# Stepwise redesign of an antibody Fv against YpbS

The target was YpbS, an uncharacterized protein from Bacillus subtilis.

Target sequence: MSEVHKAISAHSSKQHEHIKAFMRLENMRELAIEEAVAKCRNDEPYTTDAINEITEQMNQLAKKGIVPTRRLVSKEMVREYVSRM

Starting Fv, heavy (HC) and light (LC) chains each numbered sequentially: VH: QVQLVQSGAEVKKPGASVKVSCKASGYINTDHFIHWVRQAPGQGLEWMGRILPKDGKAKYAPRLQDRVTMTRDTSTSTVYMELSSLRSEDTAVYYCARTRMAKPEEDNVWGQGTTVTVSS VL: DVVMTQSPLSLPVTLGQPASISCKSSQSLLTRSGTNYLNWFQQRPGQSPRRLIYKASERPSGVPDRFSGSGSGTDFTLKISRVEAEDVGVYYCMQTSYLPDTFGQGTRLEIK

Here is the predicted structure of the unmutated complex.
Amino acid sequence: MSEVHKAISAHSSKQHEHIKAFMRLENMRELAIEEAVAKCRNDEPYTTDAINEITEQMNQLAKKGIVPTRRLVSKEMVREYVSRM
Amino acid sequence: QVQLVQSGAEVKKPGASVKVSCKASGYINTDHFIHWVRQAPGQGLEWMGRILPKDGKAKYAPRLQDRVTMTRDTSTSTVYMELSSLRSEDTAVYYCARTRMAKPEEDNVWGQGTTVTVSS
Amino acid sequence: DVVMTQSPLSLPVTLGQPASISCKSSQSLLTRSGTNYLNWFQQRPGQSPRRLIYKASERPSGVPDRFSGSGSGTDFTLKISRVEAEDVGVYYCMQTSYLPDTFGQGTRLEIK
Repeated sequence: MSEVHKAISAHSSKQHEHIKAFMRLENMRELAIEEAVAKCRNDEPYTTDAINEITEQMNQLAKKGIVPTRRLVSKEMVREYVSRM
Repeated sequence: QVQLVQSGAEVKKPGASVKVSCKASGYINTDHFIHWVRQAPGQGLEWMGRILPKDGKAKYAPRLQDRVTMTRDTSTSTVYMELSSLRSEDTAVYYCARTRMAKPEEDNVWGQGTTVTVSS
Repeated sequence: DVVMTQSPLSLPVTLGQPASISCKSSQSLLTRSGTNYLNWFQQRPGQSPRRLIYKASERPSGVPDRFSGSGSGTDFTLKISRVEAEDVGVYYCMQTSYLPDTFGQGTRLEIK
């Protein structure tokens, strides 16, 4: 009984840390997207490299747990979004 | 070096429309916004909107949205601003501008301005 | 719309002396990624405007280093360290952090 309760607590704690890692990456990705959008809107040079590095980390995390994947972002996707804003 | 050359001065009656052209020459890149800004006599600058020549999509200032249309002709590297239902308060100098900061020759480029006078 | 308020609206200055122009926005121009998209333009008599400063403090090539910009959030300043005769004109701040893009009312710089 004590060992079973320890195993359940450890599993729940691991899921919480997994979700926290995902949410941290999601926030970092959102900031990287906002930066690229702001640059594009102001006709500054921009790339989507930072966005996609974070996206790849999130997709690797998704292979190991119950969190969603995210789509890679092209420069054309950013430009298209900005031109319709 | 990039230059923006605008069409000549216009005199219009109230209720008419005006279409101002802005031709880009020199170093051409259609993936940068062209902005339109106007200045009434003795007044400050007013942003009217912007267009992306690559796809022809435009965004307008809300105050002018019902009367302004921006278009482009990529074959001639020209953008157009059309303002309809003209009023005397539309008397102004109209500028097109590229405000990109990526390269010195493309930076801070404004057309020479087009004077539009609306009088009865 | 973001309202941009300049002061002073008229600025008489003695040649060779410094000048300072304030621009305040009705809401913060600081984006979540840490950039203030605040521009300064100069319009000399009879000419088209030209950009002096972008992103609050960046100076494009070809703009003399006597022009400098500072500030963040809602409060921004354009400084001219030593005013020259060619600096006569109207100065505008403009924000491009939020649509629609908006200008301040302008500050007319004149030589005393």

All structures and effects on binding were computed, not measured.

1. The first step changed HC Phe33 to Gln, HC Leu52 to Gln and LC Ser33 to His. On the target, whose residues carry no chain prefix here, the phenylalanine had touched Arg41, Asp43 and Val82, the leucine Arg79, and the serine Glu35. The set was predicted to be neutral, leaving the starting design as the incumbent. HC Gln33 traded packing for a hydrogen bond to the Arg41 backbone, perhaps an even exchange. HC Gln52 made little contact, and LC His33 still met Glu35.

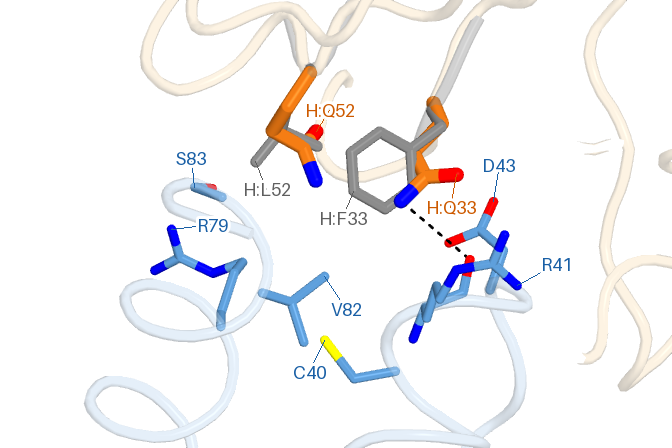
HC Phe33 to Gln and HC Leu52 to Gln, with old side chains gray, new ones orange, and target residues, including Arg41, Asp43 and Arg79, blue. The close-ups each come from a single predicted structure, whose polar contacts are dashed; the text counts only contacts that most of the models share.

2. Next came HC Lys57 to Asn, LC Ser33 to Leu and LC Leu99 to Gln, at positions that had rested against Ser83, Glu35 and Arg41, respectively. Predicted affinity was essentially unchanged, and the incumbent stayed. HC Asn57 hydrogen-bonded to Ser83 and LC Leu33 reached Leu31, gains possibly offset by lost packing around Arg41.

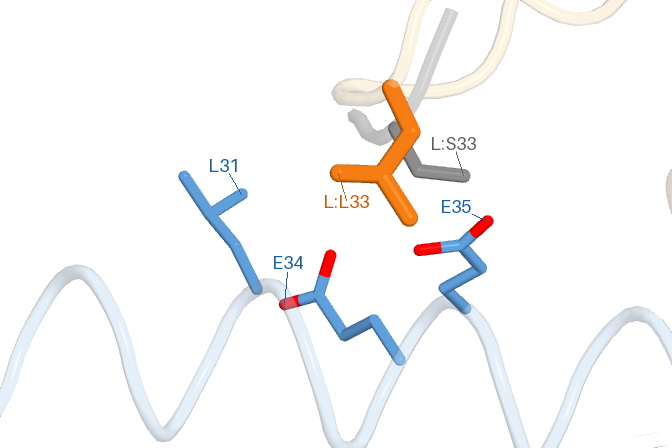
LC Ser33 to Leu, with target Leu31, Glu34 and Glu35.

3. This step combined HC Lys57 to Gly, HC Met101 to Ala and LC Arg32 to Pro. The lysine had lain against Ser83 and the methionine had grazed Asp43, while the arginine had hydrogen-bonded to Asn27, touched Leu31 and formed a salt bridge with Glu34. The calculation favored the variant, which became the incumbent. The new HC residues made little or no contact, but LC Pro32 packed against Leu31 and Glu34, and its neighbors LC Thr31 and LC Ser33 gained hydrogen bonds to Glu35. Proline restricts the backbone and may have shaped the loop for those bonds, although its effect was not isolated.

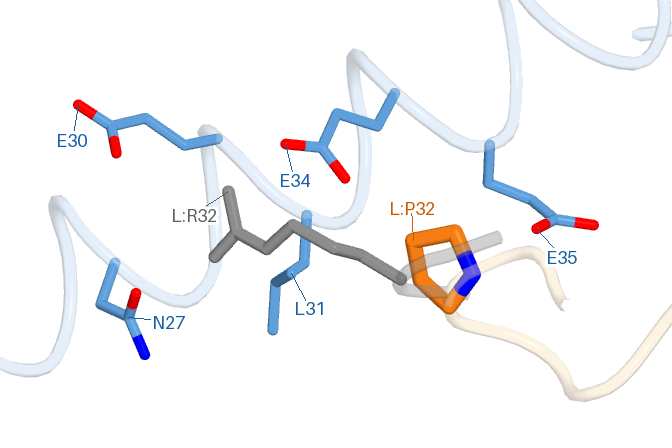
LC Arg32 to Pro, with target Asn27, Leu31, Glu34 and Glu35.

4. The replacements were HC His32 to Ser, HC Arg100 to Lys and LC Ser97 to Arg. The histidine had contacted Asp43, the arginine Asn42 and Asp43, and the serine had bonded through its backbone to Arg41. Predicted affinity was higher, and all three were carried forward. LC Arg97 kept the backbone bond and added a salt bridge to Glu34, while both HC positions lost some contact with Asp43. Giving Glu34 a positive partner again plausibly outweighed repulsion from nearby Arg41, though the HC changes may also have contributed.

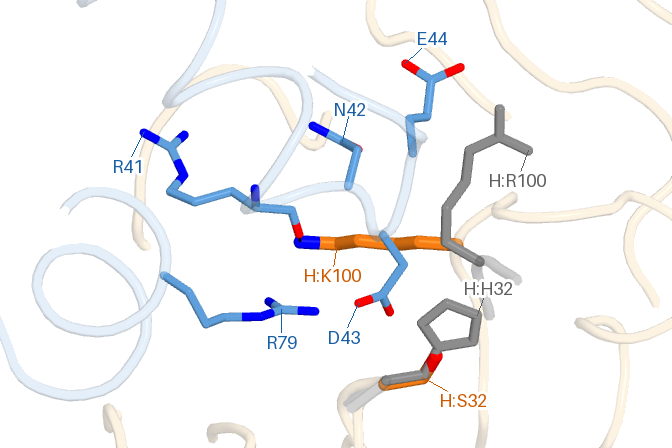
HC Arg100 to Lys and HC His32 to Ser, with target Asn42 and Asp43.

5. HC Leu52 to Tyr was tried with HC Ala101 to Ser and LC Pro32 to Ser. The leucine had touched Arg79, the alanine had skimmed Asn42 and Asp43, and the proline had covered Leu31 and Glu34. The result was a far poorer predicted binder and was discarded. HC Tyr52 hydrogen-bonded to Arg79 and LC Ser32 to Glu35, but the proline's packing vanished, as did the bonds from HC Asp31 to Arg79. A looser LC loop was one possible cause.

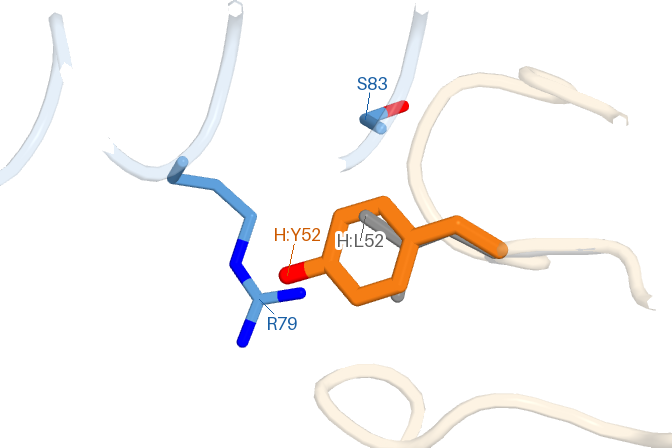
HC Leu52 to Tyr, with target Arg79 and Ser83.

6. This step paired HC Asp55 to Trp with LC Thr31 to Lys. The aspartate had hydrogen-bonded to Ser83 and formed a salt bridge with Arg84; the threonine had hydrogen-bonded to Glu35. The pair was predicted to diminish binding sharply and was dropped. The Fv could not be placed reliably, so no new contacts could be read. Either bulky side chain may have crowded a site suited to a short polar one.

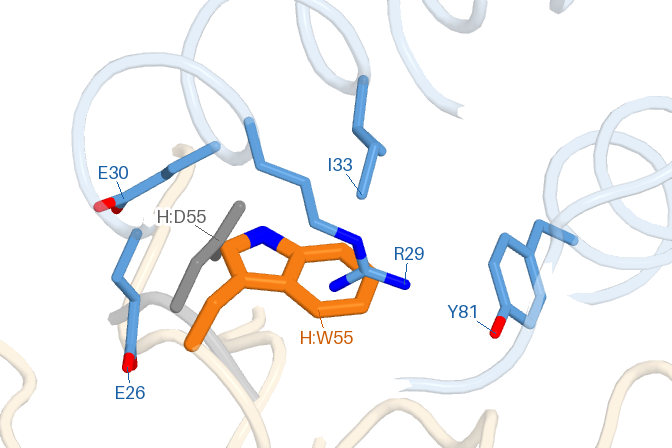
HC Asp55 to Trp, with target Arg29, Glu30, Ile33 and Tyr81.

7. The next replacements were HC Gly57 to Phe, HC Lys59 to Gln and HC Ala101 to Lys. The glycine and alanine had made only marginal contacts, whereas the lysine had lain against Met85 and bonded to its backbone. Predicted affinity was lower, so the incumbent stood. HC Phe57 met Arg79 and Ser83, HC Gln59 bonded to Arg41 and Val82, and HC Lys101 touched Asp43. These additions apparently did not repay the lost hold on Met85 and the disturbed contacts of HC Asp31 and HC Phe33.

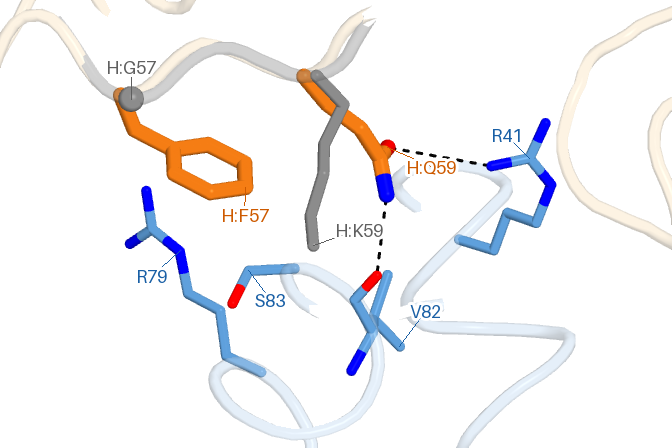
HC Lys59 to Gln and HC Gly57 to Phe, with target Arg41, Arg79, Val82 and Ser83.

8. HC Arg50 to Lys accompanied LC Ser33 to Lys and LC Tyr37 to Arg. The old residues had hydrogen-bonded to the Val82 backbone, Glu35 and Glu44, respectively, with the tyrosine also resting on Ala38 and Asn42. The calculation strongly disfavored the set, and it was not kept. No dependable binding geometry emerged. Loss of the tyrosine's flat packing surface may have mattered, but the three effects could not be separated.

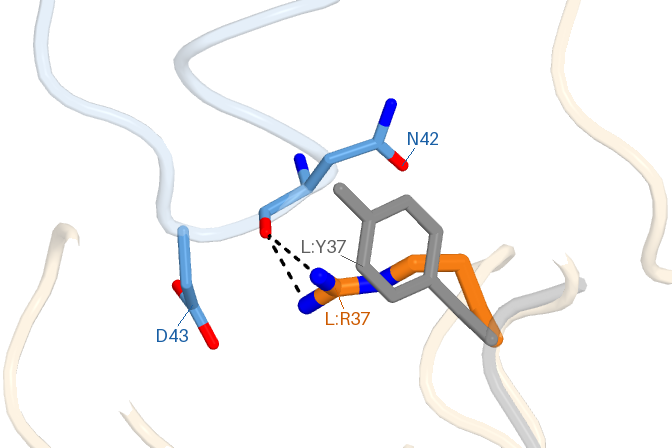
LC Tyr37 to Arg, with target Asn42 and Asp43.

9. HC Leu52 to Phe and HC Ala102 to Ser altered a residue touching Arg79 and one sharing a backbone hydrogen bond with Asp43. The predicted effect was neutral, and neither was retained. HC Phe52 reached both Arg79 and Ser83. HC Ser102 made no lasting contact, but HC Ala101 gained a backbone bond to Asn42, which may have compensated.

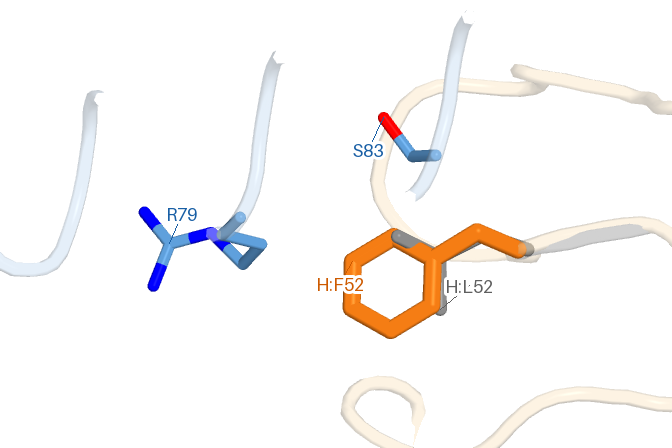
HC Leu52 to Phe, with target Arg79 and Ser83.

10. This step changed HC Asp31 to Tyr, HC Ala102 to Asn and LC Lys55 to Asn. The aspartate had formed a salt bridge with Arg79 and the lysine another with Glu44, while the alanine had bonded to the Asp43 backbone. The combination was predicted to be highly deleterious and was rejected. The modelled complex was too uncertain to interpret, though removing two charge pairs at once was a plausible cause.

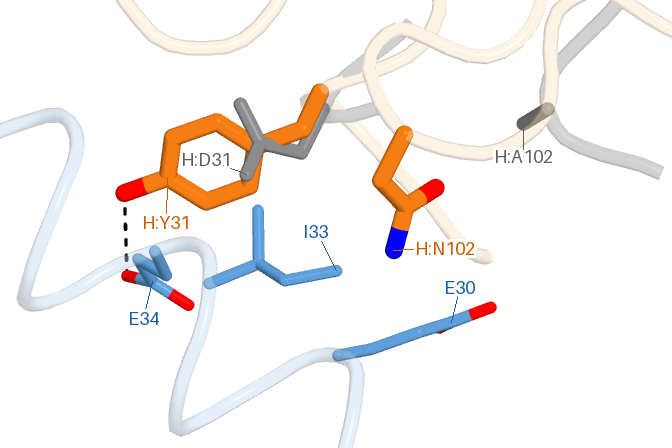
HC Asp31 to Tyr and HC Ala102 to Asn, with target Glu30, Ile33 and Glu34.

11. HC Gly57 to Asn, LC Pro32 to Arg and LC Leu99 to Asp followed. The glycine had brushed Ser83 and Arg84, the proline had sat on Leu31 and Glu34, and the leucine on Arg41. Predicted affinity was much lower, and the incumbent remained. HC Asn57 bonded to Glu80, LC Arg32 to Met28 and Glu35, and LC Asp99 formed a salt bridge with Arg41. Polar groups must shed water to pair, so these bonds may have been worth less than the proline's rigidity and the leucine's packing.

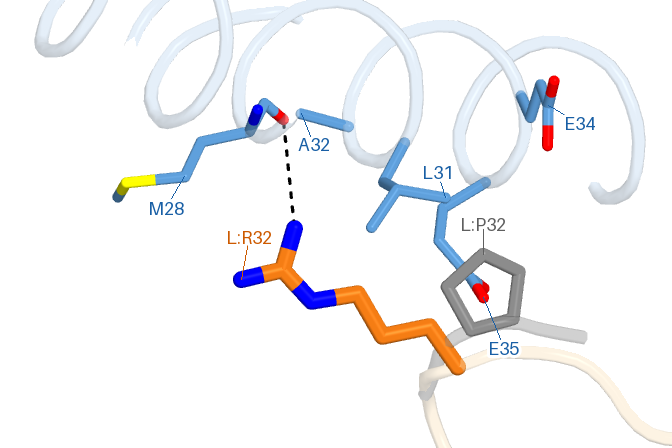
LC Pro32 to Arg, with target Met28, Leu31, Glu34 and Glu35.

12. HC Thr99 to Leu and LC Pro60 to Asp replaced two residues with no persistent target contact. The pair was predicted to boost binding slightly and entered the incumbent. HC Leu99 only grazed Asn42, and LC Asp60 stayed off the target. Elsewhere, HC Ala101 gained packing and a backbone bond with Asn42, and LC Pro32 reached Glu35. Any benefit was therefore probably indirect.

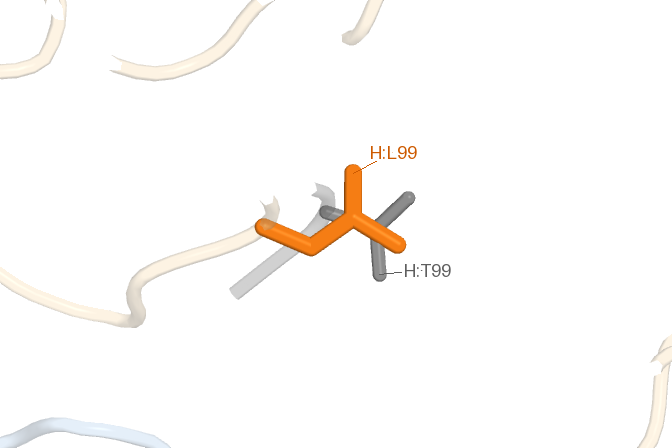
HC Thr99 to Leu, with no target residue near enough to draw.

13. HC Leu52 to Tyr and HC Ala101 to Ser were tried again, replacing residues that had packed against Arg79 and Asn42. The calculation showed no clear preference, so the incumbent was kept. HC Tyr52 touched Arg79 and Ser83, and HC Ser101 preserved the backbone bond to Asn42. This implicated LC Pro32 to Ser in the large predicted loss of step 5, although the background had since changed a little.

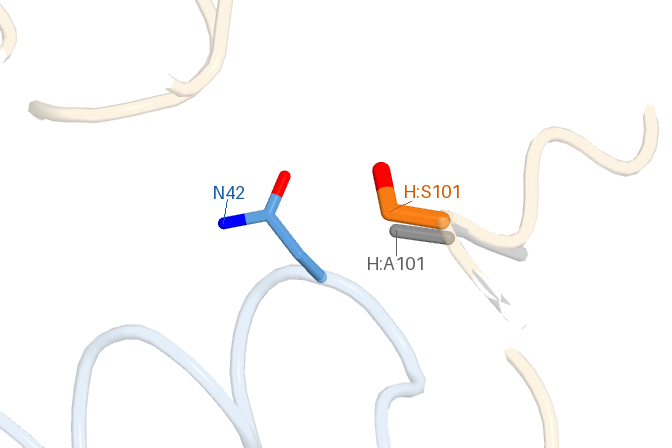
HC Ala101 to Ser, with target Asn42.

14. HC Leu52 to Tyr was combined with HC Asp55 to Thr and HC Gly57 to Asn. The leucine had contacted Arg79, and the aspartate had bonded to Ser83 and Arg84, which the glycine scarcely reached. Predicted affinity was about the same, and none was adopted. HC Thr55 made little contact, but HC Asn57 supplied a hydrogen bond to Ser83, perhaps standing in for the aspartate.

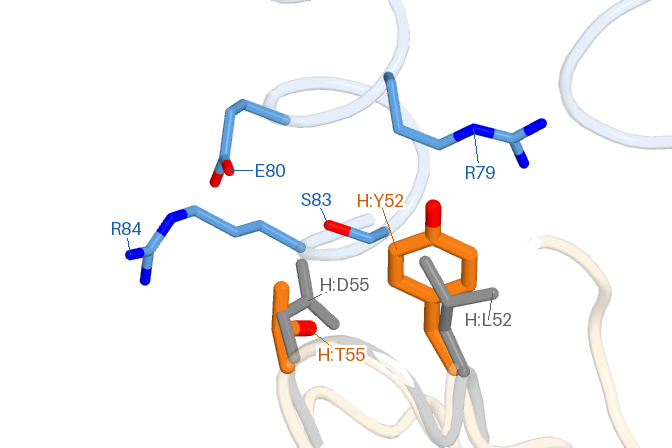
HC Leu52 to Tyr and HC Asp55 to Thr, with target Arg79, Glu80, Ser83 and Arg84.

The best design carried the replacements of steps 3, 4 and 12 and was a far better predicted binder than the starting Fv.

Final sequence: VH: QVQLVQSGAEVKKPGASVKVSCKASGYINTDSFIHWVRQAPGQGLEWMGRILPKDGGAKYAPRLQDRVTMTRDTSTSTVYMELSSLRSEDTAVYYCARLKAAKPEEDNVWGQGTTVTVSS VL: DVVMTQSPLSLPVTLGQPASISCKSSQSLLTPSGTNYLNWFQQRPGQSPRRLIYKASERDSGVPDRFSGSGSGTDFTLKISRVEAEDVGVYYCMQTRYLPDTFGQGTRLEIK

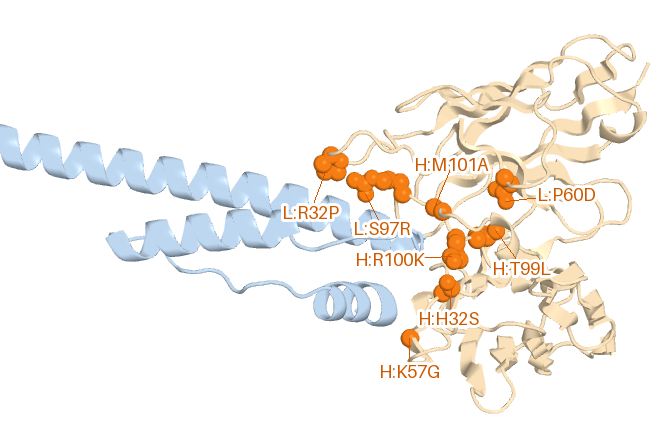
The final complex, with the target pale blue, the Fv pale orange and side chains that differ from the start as orange spheres.

Against the target's acidic helix, the predictions favored a rigid proline at LC 32 on Leu31, flanked by small hydroxyl residues bonding to Glu35, with an arginine at LC 97 paired to Glu34. Around Arg41 to Glu44, the favored design used aromatic HC Phe33 and LC Tyr37, nonpolar LC Leu99, positive LC Lys55, and hydrogen bonds to Asn42 from LC Thr96 and a small residue at HC 101. Near the target's C terminus, acidic HC Asp31 and HC Asp55 met Arg79 and Arg84, while basic HC Arg50 and HC Lys59 bonded to the backbone.

The calculations tolerated several side chains at HC 52 and, in particular combinations, alternatives at HC 33, HC 55, LC 33 and LC 99. They disfavored sets that removed LC Pro32, LC Tyr37 or HC Lys59, put bulky residues at HC 55 and LC 31, or gave up HC Asp31 and LC Lys55 together, even where new hydrogen bonds formed in exchange.